The target is a DUF6922 domain-containing protein from Chloroflexota, with the sequence: MRDEASDAEIPISTCWLFPEYNFDLMTAEEFFPVIVERILNRGSWAEIRWLLNRYERERIAAWVQRHGYRRLDKRALHYWCWMLGIQAVHKPPWEIESQAIQ

The starting binder is a nanobody, numbered sequentially rather than by an antibody scheme: QVQLQESGGGLVQAGGSLRLSCAGSGRTSSIIATAWFRQAPGKEREFVSSISTSGGITVYRDSVKGRFTIARDNAANAVYLQMNSLKPEDTAVYYCAAKLGMDSPPYWGQGTQVTVSS

The predicted pose of the binder on its target:
């Protein structure tokens, strides 16, 4: 069993990032997609450090590659792709070809 | 404008250590992150490690985690890569790169050769 005297599973300082969830019922394992999205977009440096220490780099990078184009704002996407060493992210096909119409 | 100069490369036996330095000049106060990349002959340039200027966020390629340590010396305007337990597959030209804006292209150094003999 995990040591119940350990630090909180998800930093309490992040609770404001999850207004639609009951924070007391969130777990880091179960809520990985929403946690990575909110912290990479709006987290403090301390919260980002927790994120990168809590999860494997490859798992975070895979999430950014698959979902970052749609889920991260553009500046966060560019920054984290560079910081994580990601060369390309998944984009919907219509986003790539329809850019000139917009 | 930023100029970057790498140093500390060389020839070392497997299991050995090297410390690479990336010294910056110019508008170094505008740097938001610095990274090391490497390129072996016939291969694509690959990410090794990065460090943010604020917050001390570090990221490592999985194959170097636990062996390499990136650190920033703000007083010296330098970033270091301590490479321990070196393996022949670490042989490459190592480049440092600095980013001045979240969506701006990075500035690159000239590269320094690291060769690890078996």

The site is a largely helical surface where the target's Trp45, Tyr79, Trp82, Met83 and Leu84 offer aromatic and aliphatic side chains, flanked by its Arg49, Arg57 and Glu58. The nanobody meets it with all three CDR loops and part of its framework. All structures and binding outcomes here are computational estimates, and none has been measured. Each variant is built on the baseline, the best design so far, and its replacements are carried forward only if it improves on that design.

## Variant 1: Thr53Leu

The binder's Thr53, in CDR2, has no steady contact with the target. The binder bearing Thr53Leu is predicted to stick less well than the baseline. It has no reliable bound structure, and contacts do not explain the loss.

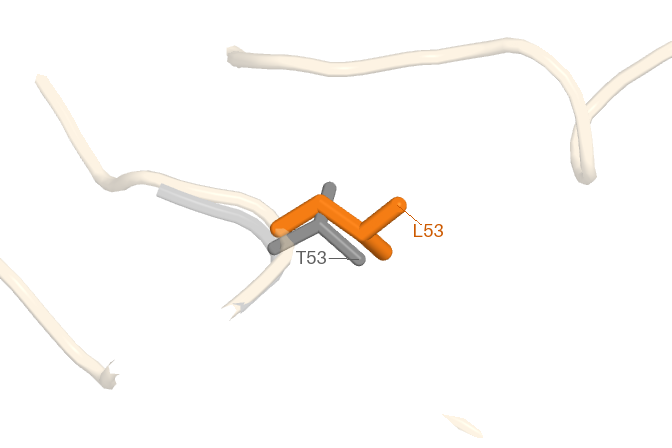
Thr53Leu has no target residue near enough to draw; in close-ups, old side chains are gray, new ones orange and target residues blue. Here and below, any dashes link polar atoms that lie close in one sampled model; the text follows the consensus of the predictions, so the two can differ.

## Variant 2: Ser54Thr

Ser54, also in CDR2, rests against the target's Trp45. Where Ser54Thr is made, predicted affinity falls sharply. The binder cannot be placed with confidence. Threonine keeps the hydroxyl but adds a methyl group, so space may be limiting.

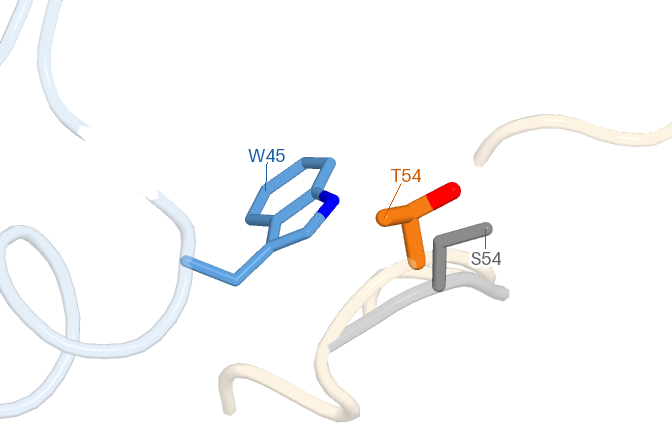
Ser54Thr, overlaid on the baseline pose, with the target's Trp45.

## Variant 3: Ser52Val

The binder's Ser52 is another CDR2 contact with the target's Trp45. When Ser52Val is introduced, modelled binding is greatly weakened. No dependable arrangement emerges. Valine branches immediately beside the backbone, a shape this part of the loop may accommodate poorly.

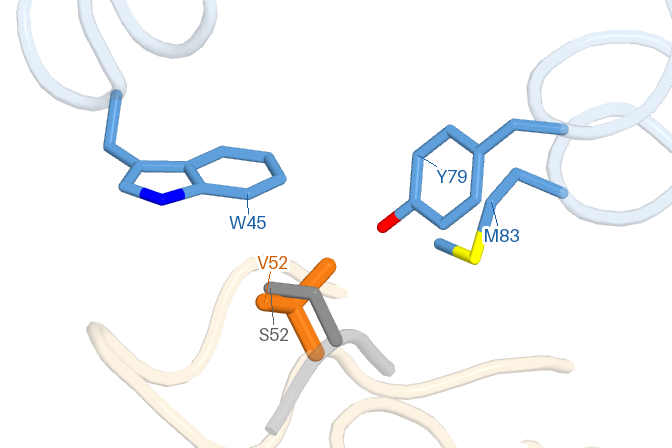
Ser52Val with the target's Trp45, Tyr79 and Met83.

## Variant 4: Ser50Asn

Ser50, at the base of CDR2, lies against the target's Met83 and hydrogen-bonds to its backbone. The binder bearing Ser50Asn is expected to stick far less well, and its position becomes uncertain. Asparagine can form hydrogen bonds too, but its larger amide probably cannot fit where the short hydroxyl does.

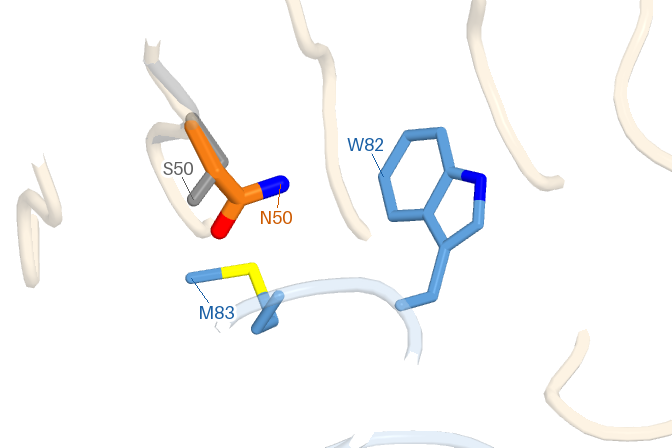
Ser50Asn, overlaid on the baseline pose, with the target's Trp82 and Met83.

## Variant 5: Asp103Gly

Asp103, in CDR3, grazes the target's Arg75 and His78. Where Asp103Gly is made, computed affinity slips. Glycine only brushes His78, and the binder's Ser52 loses its contact with Trp45. The aspartate may supply a loose attraction to Arg75, or glycine may leave the loop too flexible.

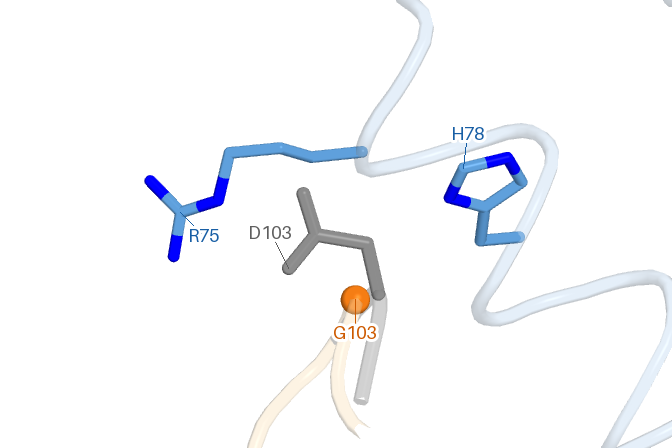
Asp103Gly with the target's Arg75 and His78.

## Variant 6: Gly55Ala

The backbone of Gly55, in CDR2, hydrogen-bonds to the target's Arg49. When Gly55Ala is introduced, predicted binding is severely weakened. No trustworthy complex results. Glycine allows backbone angles that strain other residues, and this loop may depend on them.

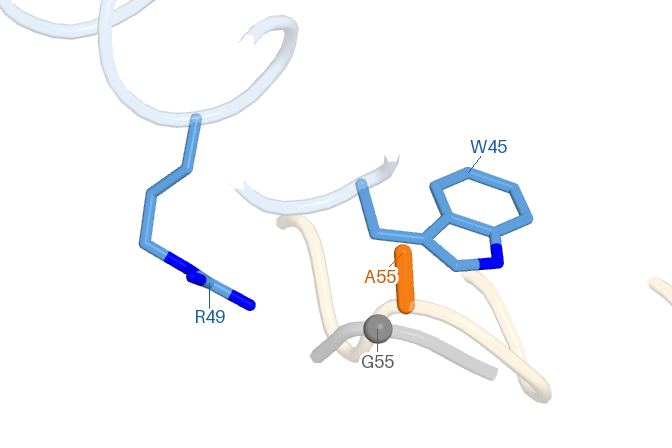
Gly55Ala, overlaid on the baseline pose, with the target's Trp45 and Arg49.

## Variant 7: Gly55Met

The same glycine, with its backbone bond to the target's Arg49, now gives way to a long, flexible side chain. The binder bearing Gly55Met is predicted to stick much less well, again without a clear placement. Since short and long replacements both lose, the difficulty probably lies in having a side chain at all.

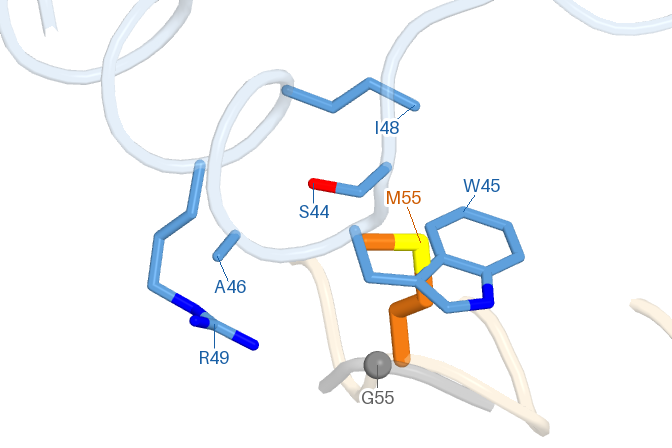
Gly55Met, overlaid on the baseline pose, with the target's Ser44, Trp45, Ala46, Ile48 and Arg49.

## Variant 8: Ala33Trp and Ser54Trp

Ala33 in CDR1 contacts the target's Trp82, while Ser54 in CDR2 contacts its Trp45. Where Ala33Trp and Ser54Trp are made together, expected affinity drops. The bound geometry is unresolved. Either new ring could crowd a target tryptophan, and their effects cannot be separated.

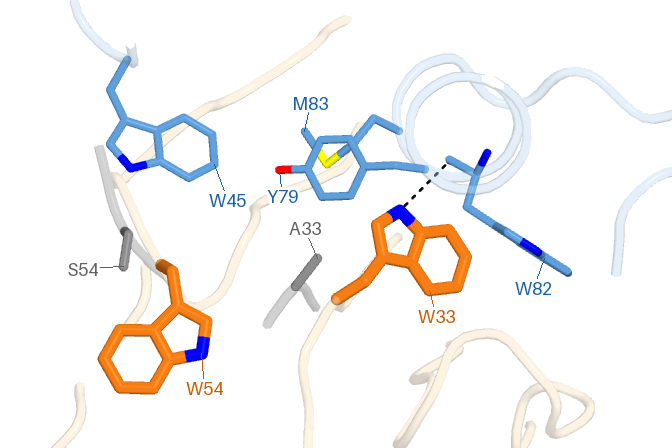
Ala33Trp and Ser54Trp with the target's Trp45, Tyr79, Trp82 and Met83.

## Variant 9: Ala35Val

Ala35, at the end of CDR1, also sits against the target's Trp82. When Ala35Val is introduced, computed binding is greatly weakened, and no convincing fit is found. Alanine's small size probably leaves room for the target's ring, which two additional methyl groups would take away.

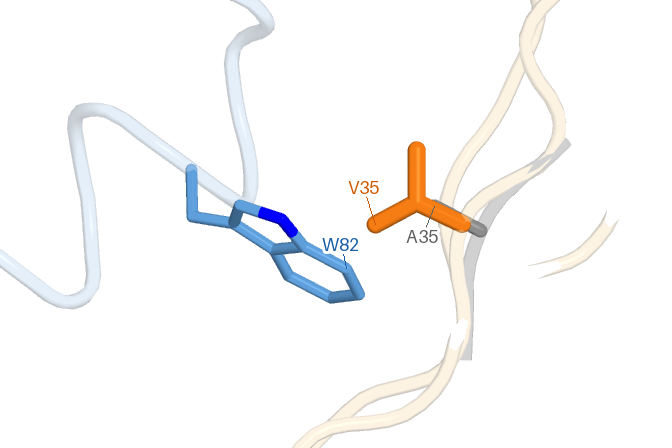
Ala35Val, overlaid on the baseline pose, with the target's Trp82.

## Variant 10: Ser52Leu

Ser52 in CDR2 still leans on the target's Trp45. The binder bearing Ser52Leu is predicted to stick better, and it becomes the baseline.

The new leucine meets the target's Met83, and neighboring contacts rearrange. The binder's Ile32 takes up Trp45, while its Ile57 leaves that ring and gains the target's Leu52. Ser54 also leaves Trp45 and hydrogen-bonds to Arg49 in place of Gly55. Leucine branches one carbon farther out than valine, which may let it reach the hydrophobic surface without crowding its own backbone.

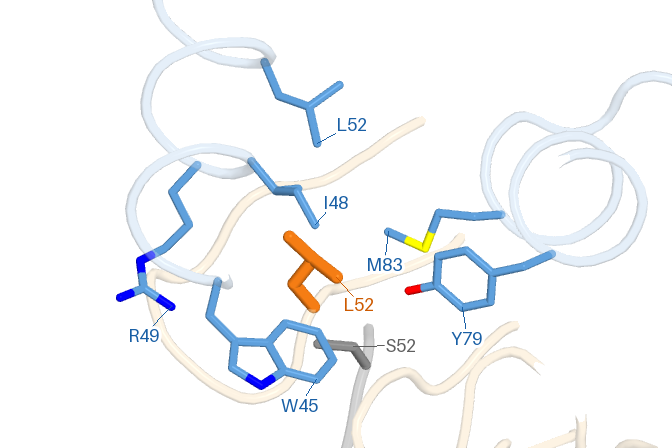
Ser52Leu with the target's Trp45, Ile48, Arg49, Leu52, Tyr79 and Met83.

## Variant 11: Ile51Val and Ser54Gly

In CDR2, Ile51 only skims the target's Met83, and Ser54 now hydrogen-bonds to its Arg49. Where Ile51Val and Ser54Gly are made, modelled affinity climbs, so both are carried forward.

Val51 remains marginal to Met83, and Gly54 merely grazes Arg49, but the binder's Ile57 gains contacts with Arg49 and Asn53. A less bulky loop may settle more closely, although neither replacement can be credited alone.

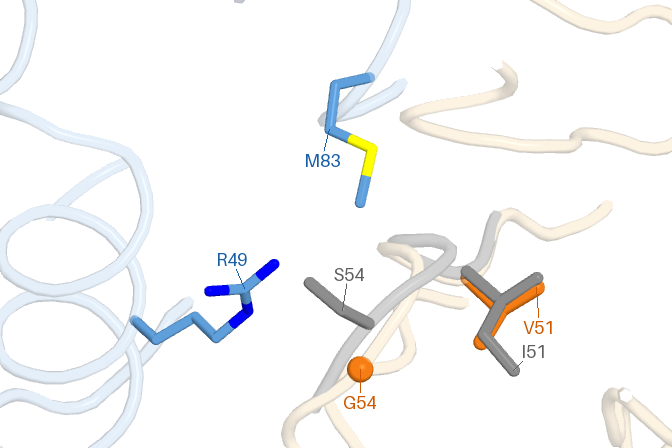
Ser54Gly and Ile51Val with the target's Arg49 and Met83.

## Variant 12: Ala97Asp

Ala97, at the start of CDR3, scarcely reaches the target's Trp82. When Ala97Asp is introduced, predicted binding improves, and the aspartate joins the baseline.

Asp97 both lies against Trp82 and hydrogen-bonds to it, plausibly through the NH of the indole ring. That bond appears to outweigh the loss of three contacts: the binder's Ile32 with Tyr79, its Leu52 with Met83, and its Pro106 with Trp82.

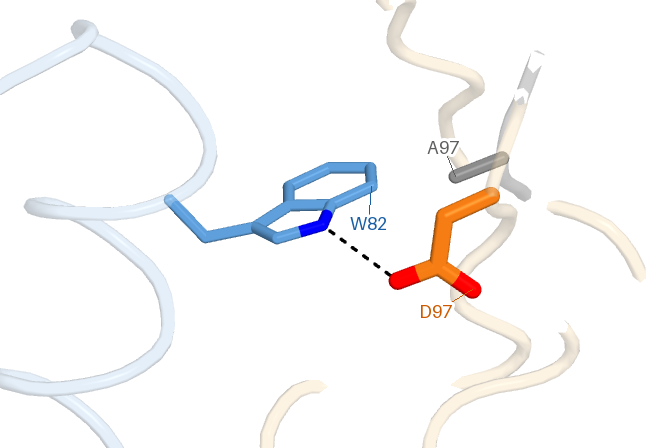
Ala97Asp with the target's Trp82.

## Variant 13: Asp97Leu

Asp97, with its packing and hydrogen bond to the target's Trp82, is exchanged for a nonpolar residue of similar shape. The binder bearing Asp97Leu is expected to stick far less well. It adopts no well-defined position. Leucine fills space but cannot accept a hydrogen bond, which suggests that aspartate's advantage over alanine comes from polarity more than size.

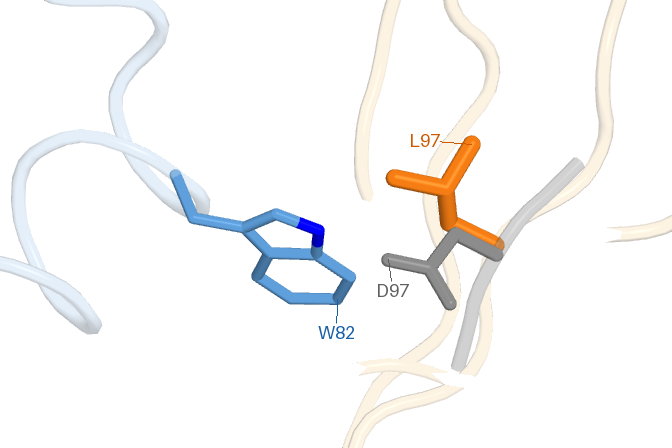
Asp97Leu, overlaid on the baseline pose, with the target's Trp82.

## Variant 14: Gly54Ala

Gly54 in CDR2 lightly touches the target's Arg49. Where Gly54Ala is made, computed affinity declines. Alanine touches Arg49 just as lightly. The binder's Ile32 regains Tyr79 and its Leu52 regains Met83, but Thr53 loses a backbone hydrogen bond the baseline makes to Arg49. One methyl group may shift the loop enough to break that bond.

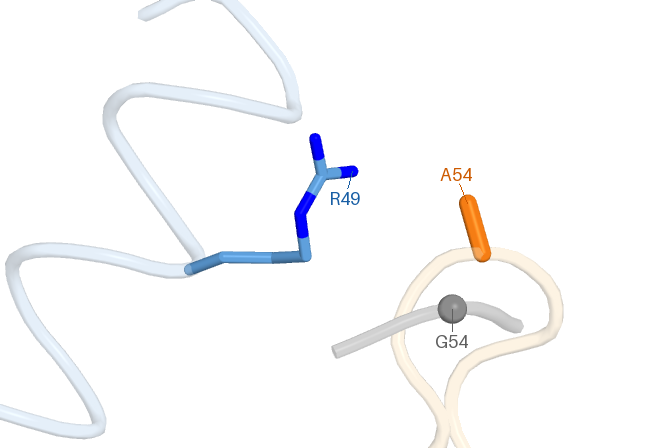
Gly54Ala with the target's Arg49.

## Variant 15: Ile32Phe and Ile57Thr

Ile32 in CDR1 contacts the target's Trp45, and Ile57 in CDR2 spans the target's Arg49, Leu52 and Arg57. When Ile32Phe and Ile57Thr are introduced, modelled binding is much weakened. No reliable structure is obtained. Phenylalanine may crowd Trp45, or threonine may offer too little nonpolar surface; either or both could be responsible.

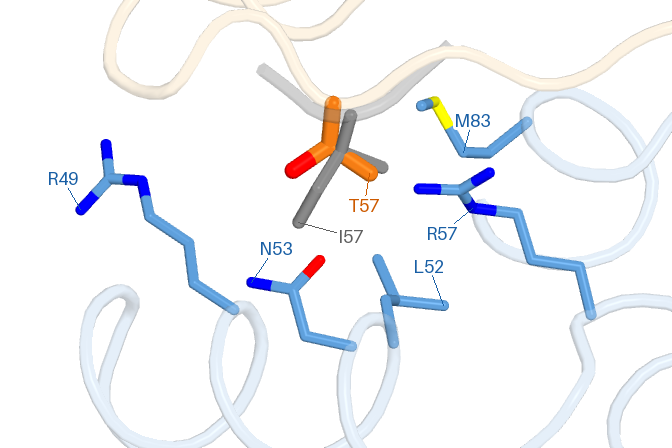
Ile57Thr with the target's Arg49, Leu52, Asn53, Arg57 and Met83.

## Variant 16: Thr34Ser and Gly54Pro

Thr34 in CDR1 brushes the target's Trp82, as Gly54 in CDR2 does its Arg49. The binder bearing Thr34Ser and Gly54Pro is predicted to stick less well.

Ser34 stays peripheral, Pro54 presses against Arg49, and Ile32 regains Tyr79. However, the binder's Phe47 loses Met83, and Thr53 again loses its bond to Arg49. The resemblance to Gly54Ala points toward proline disturbing the loop, though Thr34Ser may contribute.

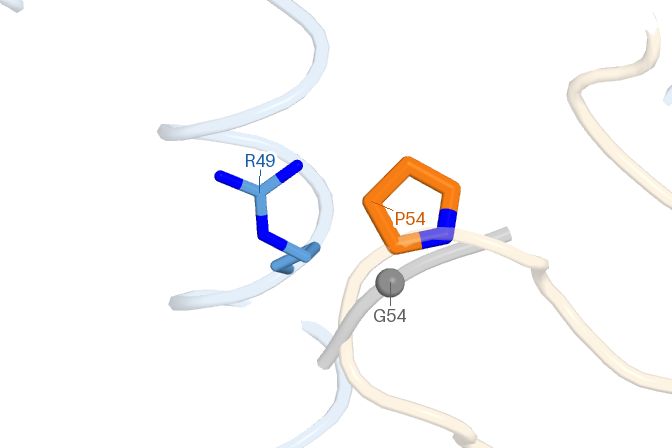
Gly54Pro with the target's Arg49.

## Variant 17: Thr58Ile

Thr58, in CDR2, hydrogen-bonds through its backbone to the target's Arg57. Where Thr58Ile is made, predicted affinity is essentially preserved, and the baseline keeps threonine. Isoleucine makes only a glancing contact with Arg57, so the lost bond apparently contributes little.

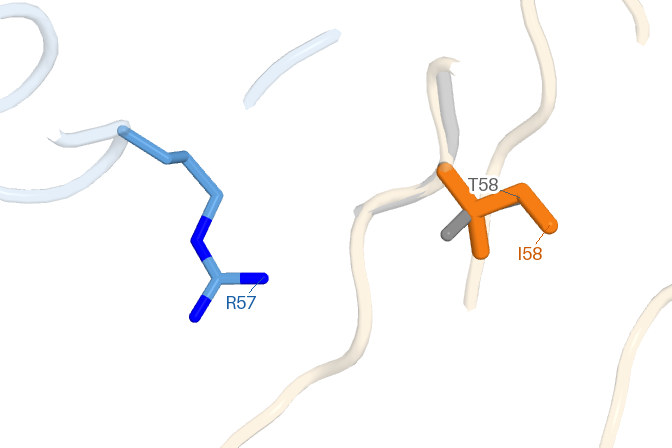
Thr58Ile with the target's Arg57.

## Variant 18: Leu52Tyr

In the current baseline, the binder's Leu52 in CDR2 rests on the target's Trp45. When Leu52Tyr is introduced, computed binding is greatly weakened.

Tyrosine contacts both Trp45 and Met83, and Ile32 regains Tyr79, but Phe47 loses Met83 and Thr53 loses its bond to Arg49. The rigid ring probably makes its own contacts by displacing its neighbors from theirs.

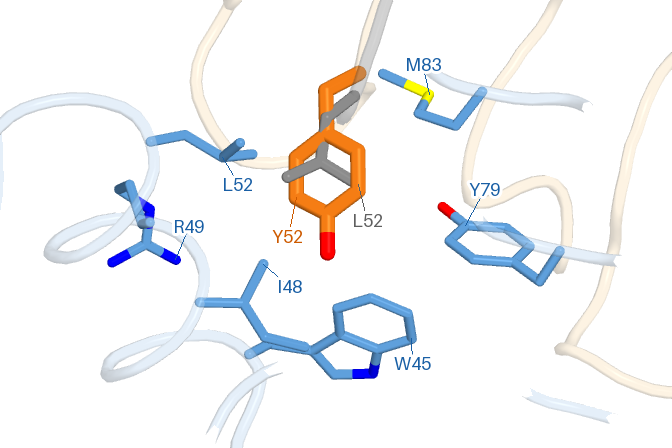
Leu52Tyr with the target's Trp45, Ile48, Arg49, Leu52, Tyr79 and Met83.

## Variant 19: Ser50Trp and Gly54Tyr

In CDR2, Ser50 contacts the target's Met83 and bonds to its backbone, while Gly54 skims its Arg49. The binder bearing Ser50Trp and Gly54Tyr is expected to stick far less well, and its orientation is uncertain. Both positions have already lost ground with smaller additions, so either ring could be too bulky.

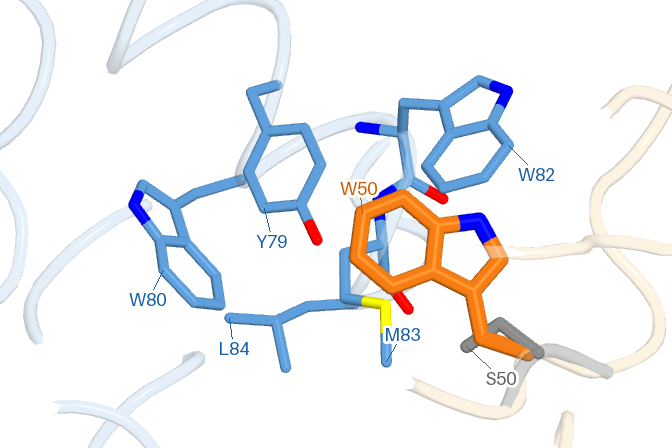
Ser50Trp, overlaid on the baseline pose, with the target's Tyr79, Trp80, Trp82, Met83 and Leu84.

## What the target wants

The best design is variant 12, which carries Ile51Val, Ser52Leu, Ser54Gly and Ala97Asp. It has a confidently modelled interface and is predicted to bind far better than the starting nanobody.

Its sequence is: QVQLQESGGGLVQAGGSLRLSCAGSGRTSSIIATAWFRQAPGKEREFVSSVLTGGGITVYRDSVKGRFTIARDNAANAVYLQMNSLKPEDTAVYYCDAKLGMDSPPYWGQGTQVTVSS

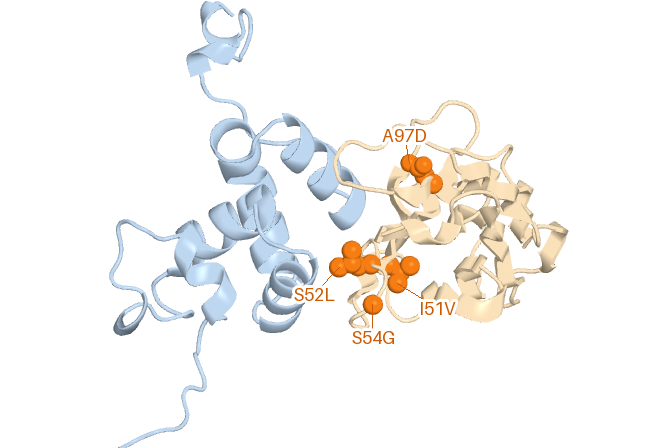
The final complex, with the target pale blue, the binder pale orange and side chains that differ from the start as orange spheres.

The predictions favor a close fit around the target's Trp82 and Met83. The binder surrounds Trp82 with Ala33, Ala35, Phe37, Asp97 and Lys99, with small size favored at 35 and a hydrogen-bond acceptor at 97. Met83 is met by Phe47 and by Ser50, whose short hydroxyl reaches the target's backbone.

At the target's Trp45, the binder presents Ile32, Leu52 and Met102, and leucine is favored at 52 over serine, valine and tyrosine. Near the target's Arg49, the predictions favor glycine at 54 and 55, with the backbone of Thr53 bonding to the arginine and Ile57 lying alongside. Met102's further contacts with the target's Arg75, Ala76, Tyr79 and Trp80, and a salt bridge from the binder's Lys65 to the target's Glu58, extend the interface but remain untested.

The predictions disfavor added bulk at binder positions 35, 50, 54 and 55, leucine at 53 or 97, and glycine at 103, while 58 tolerates isoleucine. Above all, they disfavor gaining local contacts at the cost of the surrounding fit.